User: The target is a cyclic nucleotide-binding domain-containing protein from Actinomycetota.

Target sequence: MVAKTPVEMLAAVDLFTVLTKKEVKKIHDAGKDVQFRAGRTIVSEGETGVGFHLIMQGKAKVTVNGRLRATLGPGDYFGEMAIIDRGPRSATVTAETDVQTLGIASWDFMPVLSENFEMCRKIMVELSRRLRGAEKSLTH

Starting binder: MKRKLTDEEREELAKAVRKLKKSWTEFKEDLEKTGKGSPRLIEFLKEKIKELEEQLKALEEAQQ

Computed backbone of the complex, before any changes:
């Protein structure tokens, strides 16, 4: 079994599945390696976050109102919408072990979109599709 | 049509639409100010922002 490369892991992120590997590489290259020691809060519920994180190594906990909702490991991610809408975080993410992420901030991501029309088009169409899908699910 | 859309569910969706509309509007305005966006990209952003506004108006219509 061969481990996925960072670009391959990033390409599996739901929002980015509409992109080519070449386009995902451009997003990857806009990111940074970020380290969090065990016990550190990576993002706090209710605070404005500005970044996306793809976990490369380690484990993190996701809590909402103090209740555990998920454990994240390599290949898992959070904050995919925050790089676009910069909205408040819906959950707290805390490093359970030492954690390494590929972190991508909104101010690094949006210029990539400005330089790549087809990437921007694909992302915007996908987000529109998600909002219409959510509306249909609620009206079911 | 059998539908159960709570006021809370409608408001959550409206918040998501509002946030996305705001984000794309700010992106478009920045591109206009800096000259970095192609005319094609600017027109595409305008179209998508309008679509979000229409969706938002429909969601907020029942609030009044």
């Amino acid at each position: 079994m061969v481990a996925k490369t960072p670009v391959e892991m990033l390409a599996a992120v739901d929002l980015f599945t509409v992109l080519t590997k070449k386009e995902v590489k451009k997003i990857h290259d806009a990111g940074k390696d970020v380290q969090f020691r065990a016990g550190r809060t990576i993002v706090s519920e209710g605070e404005t976050g500005v970044g996306f994180h793809l976990i490369m190594q380690g484990k993190a906990k996701v809590t909402v109102n103090g209740r555990l909702r998920a454990t994240l490991g390599p290949g898992d991610y959070f904050g995919e919408m925050a790089i676009i809408d910069r909205g408040p975080r819906s959950a707290t993410v805390t490093a359970e072990t030492d954690v390494q992420t590929l972190g991508i901030a909104s101010w690094d991501f949006m210029p990539v979109l400005s330089e790549n029309f087809e990437m921007c088009r694909k992302i915007m169409v996908e987000l529109s599709r998600r909002l219409r899908g959510a509306e249909k699910s609620l009206t079911h | 049509m059998k539908r159960k859309l709570t006021d809370e569910e409608r408001e959550e969706l409206a918040k998501a639409v509002r946030k996305l509309k705001k984000s794309w509007t700010e992106f478009k305005e920045d591109l206009e100010k800096t000259g970095k966006g192609s005319p094609r990209l600017i027109e595409f952003l305008k179209e998508k922002i309008k679509e979000l506004e229409e969706q938002l108006k429909a969601l907020e219509e029942a609030q009044q």

All structures and outcomes here are computed predictions rather than experimental measurements.

What does R40->L/L45->F do to the binder?

Expert: This mutant ranks lower than the starting design, which remains the working design. In the binder's second helix, R40 rests against target F117 and forms a salt bridge with E118, while L45 touches target M124. Leucine cannot keep that salt bridge, and phenylalanine may crowd M124. Either could matter, but the mutant has no reliable placement on the target to show which.

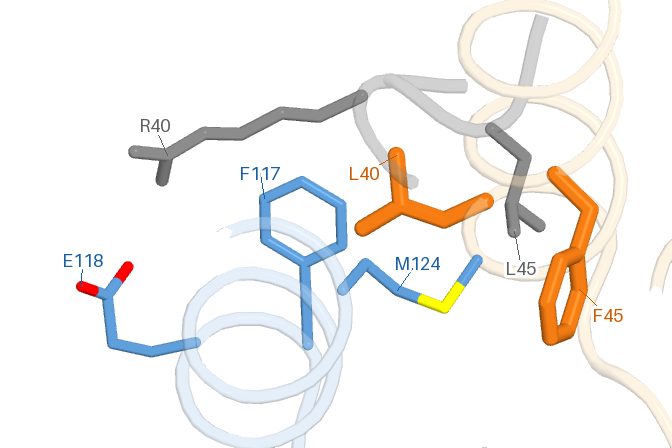
Binder mutations R40->L/L45->F are shown with target F117, E118 and M124, with old side chains gray, new ones orange and target residues blue. These views use one predicted model apiece and draw its polar contacts as dashes; the discussion ignores those that don't recur across predictions.

User: How about L13->M/F27->Y?

Expert: It also ranks lower and is set aside. In the binder's first helix, L13 meets target E135, and F27 lies against target M110, L113 and S114. Tyrosine's hydroxyl may be awkward in that largely nonpolar patch, though the mutant's position is uncertain and M13 could share the blame.

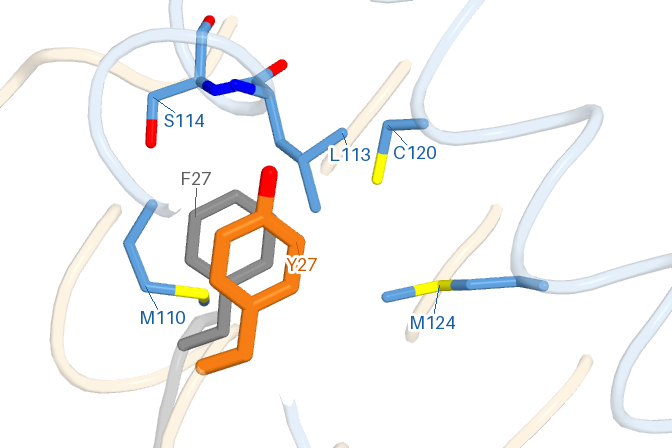
Binder mutation F27->Y is shown with target M110, L113, S114, C120 and M124.

User: What happens with L31->N?

Expert: The mutant ranks higher and becomes the working design. Binder L31 simply leans on target S114, whereas asparagine makes a hydrogen bond to it. Giving the serine a polar partner plausibly explains the gain, which comes despite binder S23 losing its packing against target I84, and binder W24 against target L113.

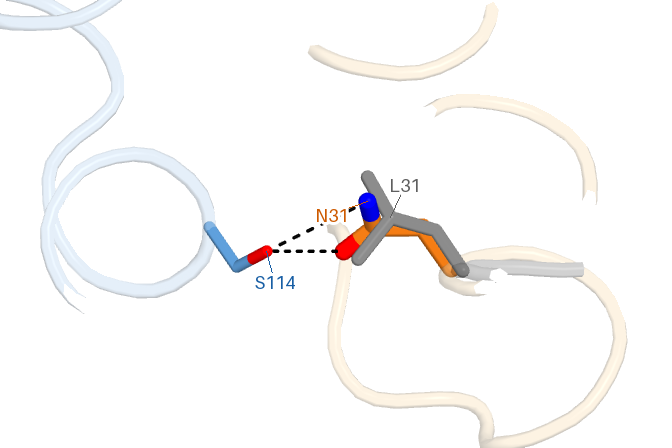
Binder mutation L31->N is shown beside target S114.

User: And A14->I/L45->T?

Expert: This pair ranks much higher, so both mutations join N31 in the working design. Binder position 14 has no consistent target contact before or after. T45 touches target M124 as leucine does, with a smaller, more polar side chain. Elsewhere, binder S23 regains its packing against target I84, and binder L5 loses target T139. These shifts do not readily explain so large a gain, and neither mutation can be credited alone.

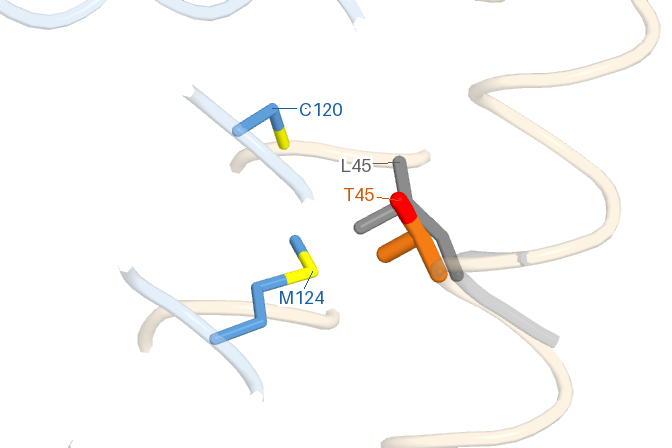
Binder mutation L45->T is shown with target C120 and M124.

User: What does K2->E do?

Expert: It ranks far lower, so K2 stays. This lysine near the binder's N-terminus only grazes target T139, and with glutamate there the binder has no dependable pose. The charge reversal may be unfavorable, but such a faint contact does not account for the size of the drop.

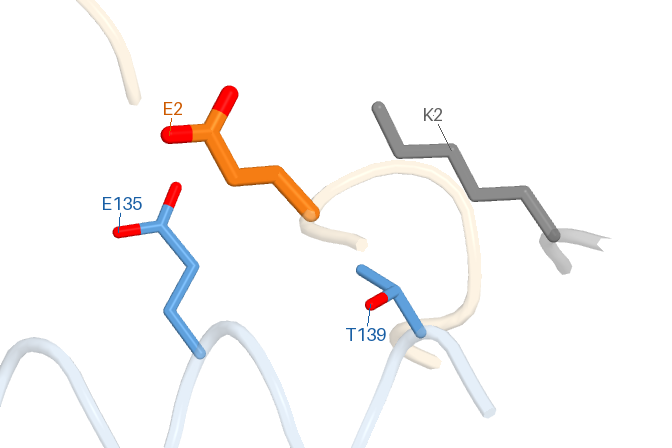
Binder mutation K2->E is overlaid on the earlier design's pose, with target E135 and T139.

User: How does S23->N/R40->I fare?

Expert: It ranks much lower and is dropped. Binder S23 fits against target I84 and hydrogen-bonds to its backbone, while binder R40 lies on target F117. The mutant's contacts cannot be assigned with confidence. Asparagine may be too long for serine's close backbone bond, or branched isoleucine may fit the aromatic ring poorly.

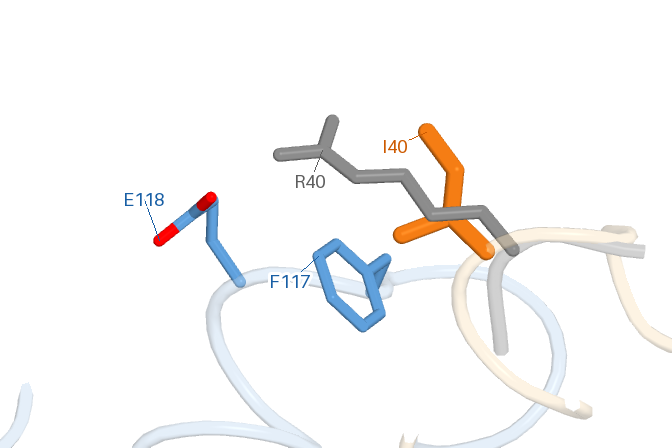
Binder mutation R40->I is overlaid on the earlier design's pose, with target F117 and E118.

User: What about E9->K/L41->A?

Expert: The ranking is about the same, and the working design is unchanged. Binder L41 touches target S114, F117 and C120, of which the shorter alanine keeps only F117. Binder E9 has no regular partner, whereas K9 brushes target L138, and binder R10 now settles against L138 too. Either leucine's extra contacts are dispensable or the gains at L138 offset their loss.

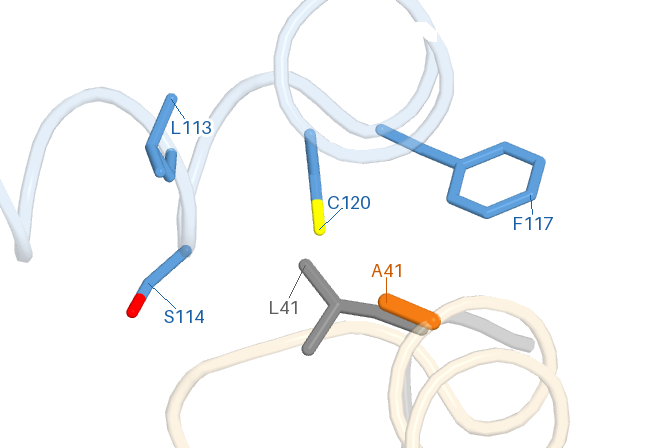
Binder mutation L41->A is shown with target L113, S114, F117 and C120.

User: And F27->M/L41->Q?

Expert: That mutant ranks far lower, and neither mutation is kept. In the working design, F27 nestles among target M110, L113, S114, C120 and M124, and binder L41 covers target S114, F117 and C120. No trustworthy pose emerges for the mutant. Exchanging a rigid ring for a flexible chain while adding a polar amide nearby may disrupt this mostly hydrophobic cluster.

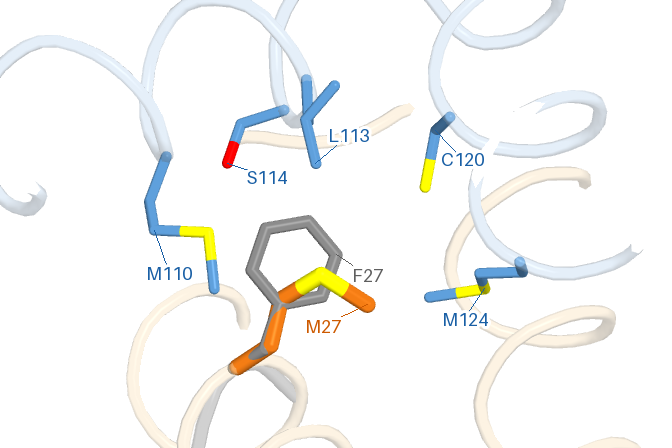
Binder mutation F27->M is overlaid on the earlier design's pose, with target M110, L113, S114, C120 and M124.

User: What comes of R3->F?

Expert: It ranks much lower, so arginine remains. Binder R3 touches T139 near the end of the target chain, while phenylalanine meets target S137 instead. A flexible, charged side chain may suit these polar neighbors better than an aromatic ring, although the changed contact alone hardly explains so large a loss.

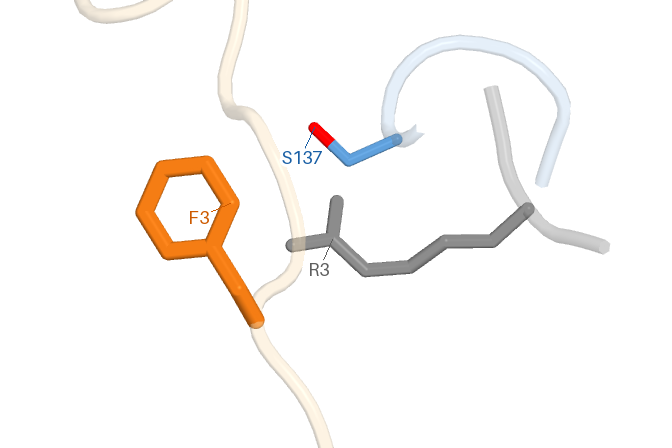
Binder mutation R3->F is shown with target S137, the old binder overlaid on the new pose.

User: How does Q55->R compare?

Expert: It ranks about level with the working design, which keeps Q55. This glutamine in the binder's second helix hydrogen-bonds to target E135. Arginine forms a salt bridge with E135, hydrogen-bonds to the backbone of target L131 and lies against both. Meanwhile, binder L20 loses its contact with L131, which may cancel any benefit from pairing the charges.

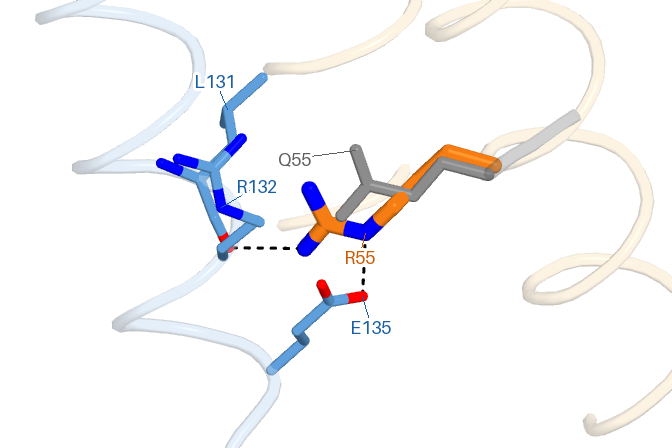
Binder mutation Q55->R is shown with target L131, R132 and E135.

User: What about F27->M/R40->K?

Expert: This mutant ranks far lower and is not carried forward. Binder K40 preserves arginine's contact with target F117. M27 keeps target M110 and C120 but gives up L113, S114 and M124, and binder L20 also loses target L131. The contacts suggest that methionine fills the patch less fully than phenylalanine, though an effect of K40 cannot be excluded.

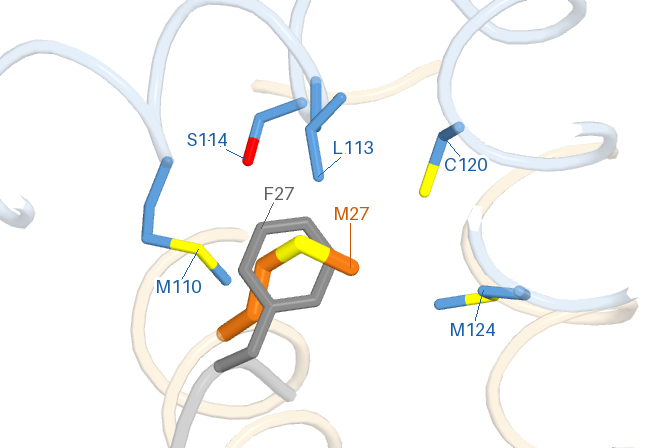
Binder mutation F27->M is shown among target M110, L113, S114, C120 and M124.

User: What happens with R3->W?

Expert: It ranks much lower, and R3 stays. Arginine's contact with target T139 gives way to a complex with no clear arrangement. Both aromatic replacements at this binder position fare poorly on their own, so arginine's charge or flexibility may matter more than its modest contact suggests.

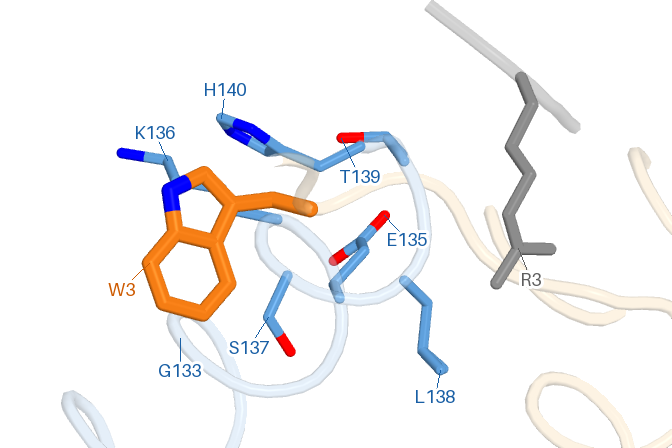
Binder mutation R3->W is overlaid on the earlier design's pose, with target residues including S137, L138, T139 and H140.

User: And F27->M/K48->I?

Expert: The pair ranks far lower and is discarded. Binder F27 and K48 reach target M124 from different helices, with F27 also covering the patch around target M110 and L113. The mutant cannot be placed reliably. Replacing both the ring and lysine's long chain may loosen the fit around M124. Every mutant with M27 so far falls sharply, but always alongside another mutation.

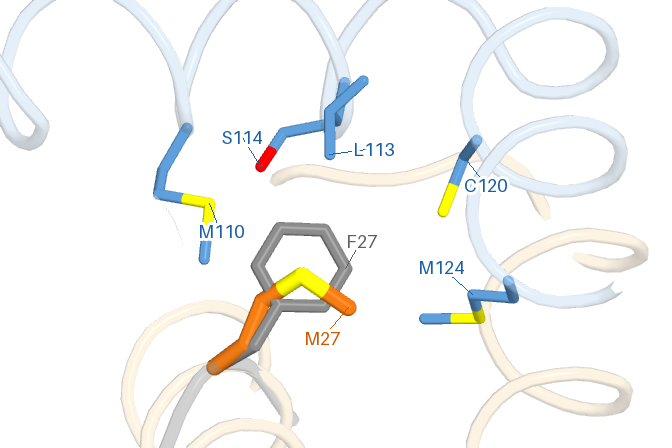
Binder mutation F27->M is superimposed on the earlier design's pose, with target M110, L113, S114, C120 and M124.

User: How does E9->Y/L13->Y do?

Expert: It ranks lower, leaving the working design as it is. Binder Y9 skims target L138, where E9 has no lasting contact. Binder L13 lies against target A134 and E135, whereas Y13 keeps A134 and trades E135 for L138. A salt bridge also appears between binder D30 and target R86. The bulky rings may fit less comfortably along the target helix, but the contacts give no clear cause.

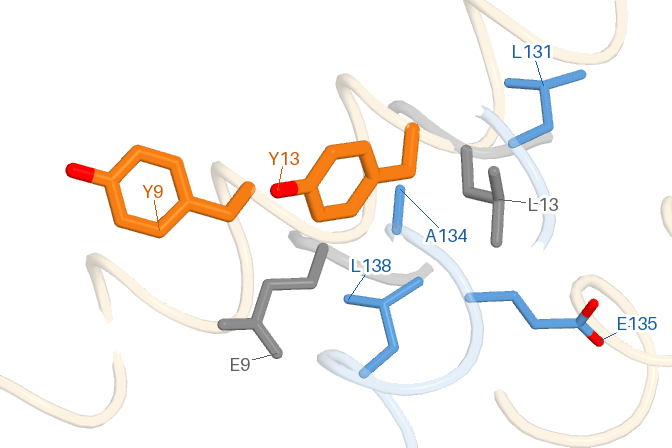
Binder mutations E9->Y/L13->Y are shown with target L131, A134, E135 and L138.

User: What about E9->T/K33->R?

Expert: This mutant ranks higher, and both mutations enter the working design. Unlike E9, binder T9 sits against target L138, and binder R10 gains that contact too. Binder position 33 has no consistent target partner as lysine or arginine. Threonine's compact, methyl-bearing side chain may suit L138, which K9 and Y9 only graze, but R33 could also contribute.

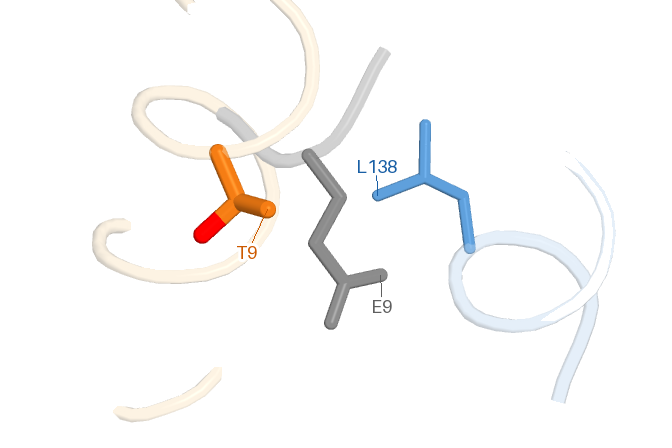
Binder mutation E9->T is shown beside target L138.

User: What does E26->D/L41->Q do?

Expert: It ranks much lower and is not adopted. Binder E26 forms a salt bridge with target R86, and binder L41 meets target S114, F117 and C120. The mutant's pose is unresolved. Shorter aspartate may struggle to reach R86, and glutamine may bring unwelcome polarity beside F117. That would fit alanine being tolerated at position 41 while both Q41 mutants fall, though none of them isolates that position.

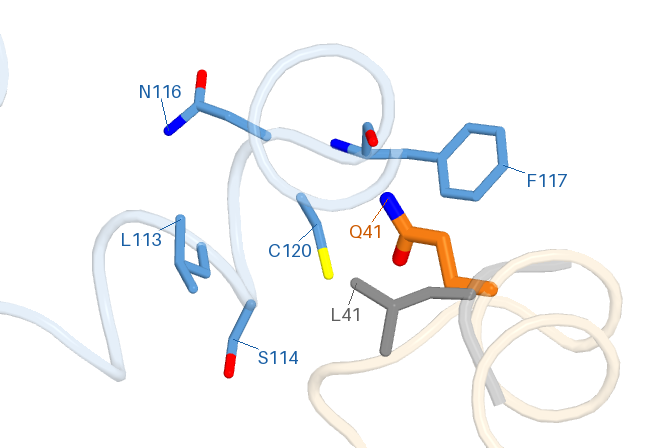
Binder mutation L41->Q is overlaid on the earlier design's pose, with target L113, S114, N116, F117 and C120.

User: And F27->L/Q55->D?

Expert: It ranks far lower, so the working design stands. Binder F27 spans the patch between target M110 and M124. Binder Q55 touches target R132 and hydrogen-bonds to E135 and the L131 backbone. With no convincing pose for the mutant, the reasons are tentative: leucine may underfill the patch, while aspartate cannot donate those hydrogen bonds and may repel E135.

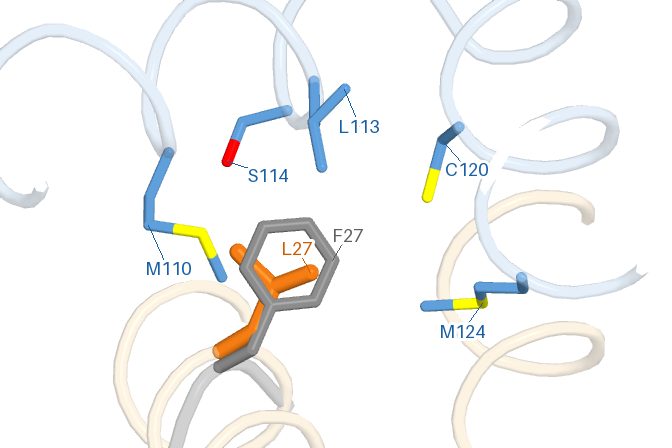
Binder mutation F27->L is overlaid on the earlier design's pose, with target M110, L113, S114, C120 and M124.

User: Which design is best overall?

Expert: The design carrying E9->T/A14->I/L31->N/K33->R/L45->T. It ranks far higher than the start, and its interface is predicted with confidence.

Final binder: MKRKLTDETREELIKAVRKLKKSWTEFKEDNERTGKGSPRLIEFTKEKIKELEEQLKALEEAQQ

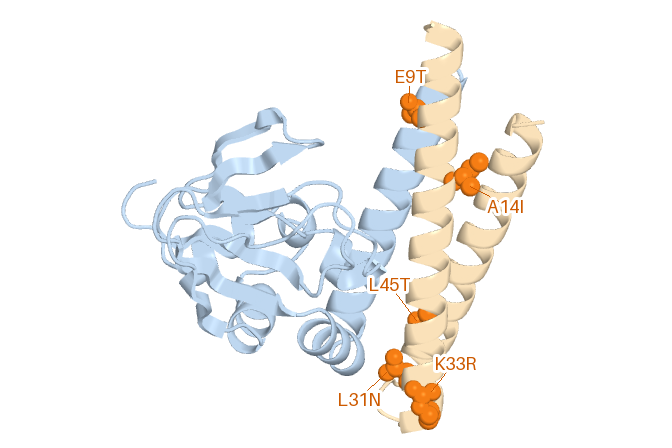
The final complex is shown with the target pale blue, the binder pale orange and side chains that differ from the start as orange spheres.

User: What does this target want from a binder?

Expert: The predictions favor a hydrophobic center. Binder W24, F27 and F44 put aromatic rings around target M110, L113, F117 and M124, with a nonpolar residue at binder position 41 beside them. Binder L13, V17 and L20 continue along the target helix from L127 to E135.

Around that center, they favor polar side chains with suitable reach: binder S23 for the target I84 backbone, E26 for target R86, N31 for target S114, and glutamine or arginine at 55 for target E135. Threonines at binder positions 9 and 45, against target L138 and M124, are favored in combination with R33 and I14, respectively.

The clearest things to avoid are glutamate at binder position 2 and aromatic rings at 3. On evidence from paired mutations only, the predictions also favor keeping binder L13, S23, E26, R40, K48 and especially F27, and avoiding glutamine at 41 and aspartate at 55.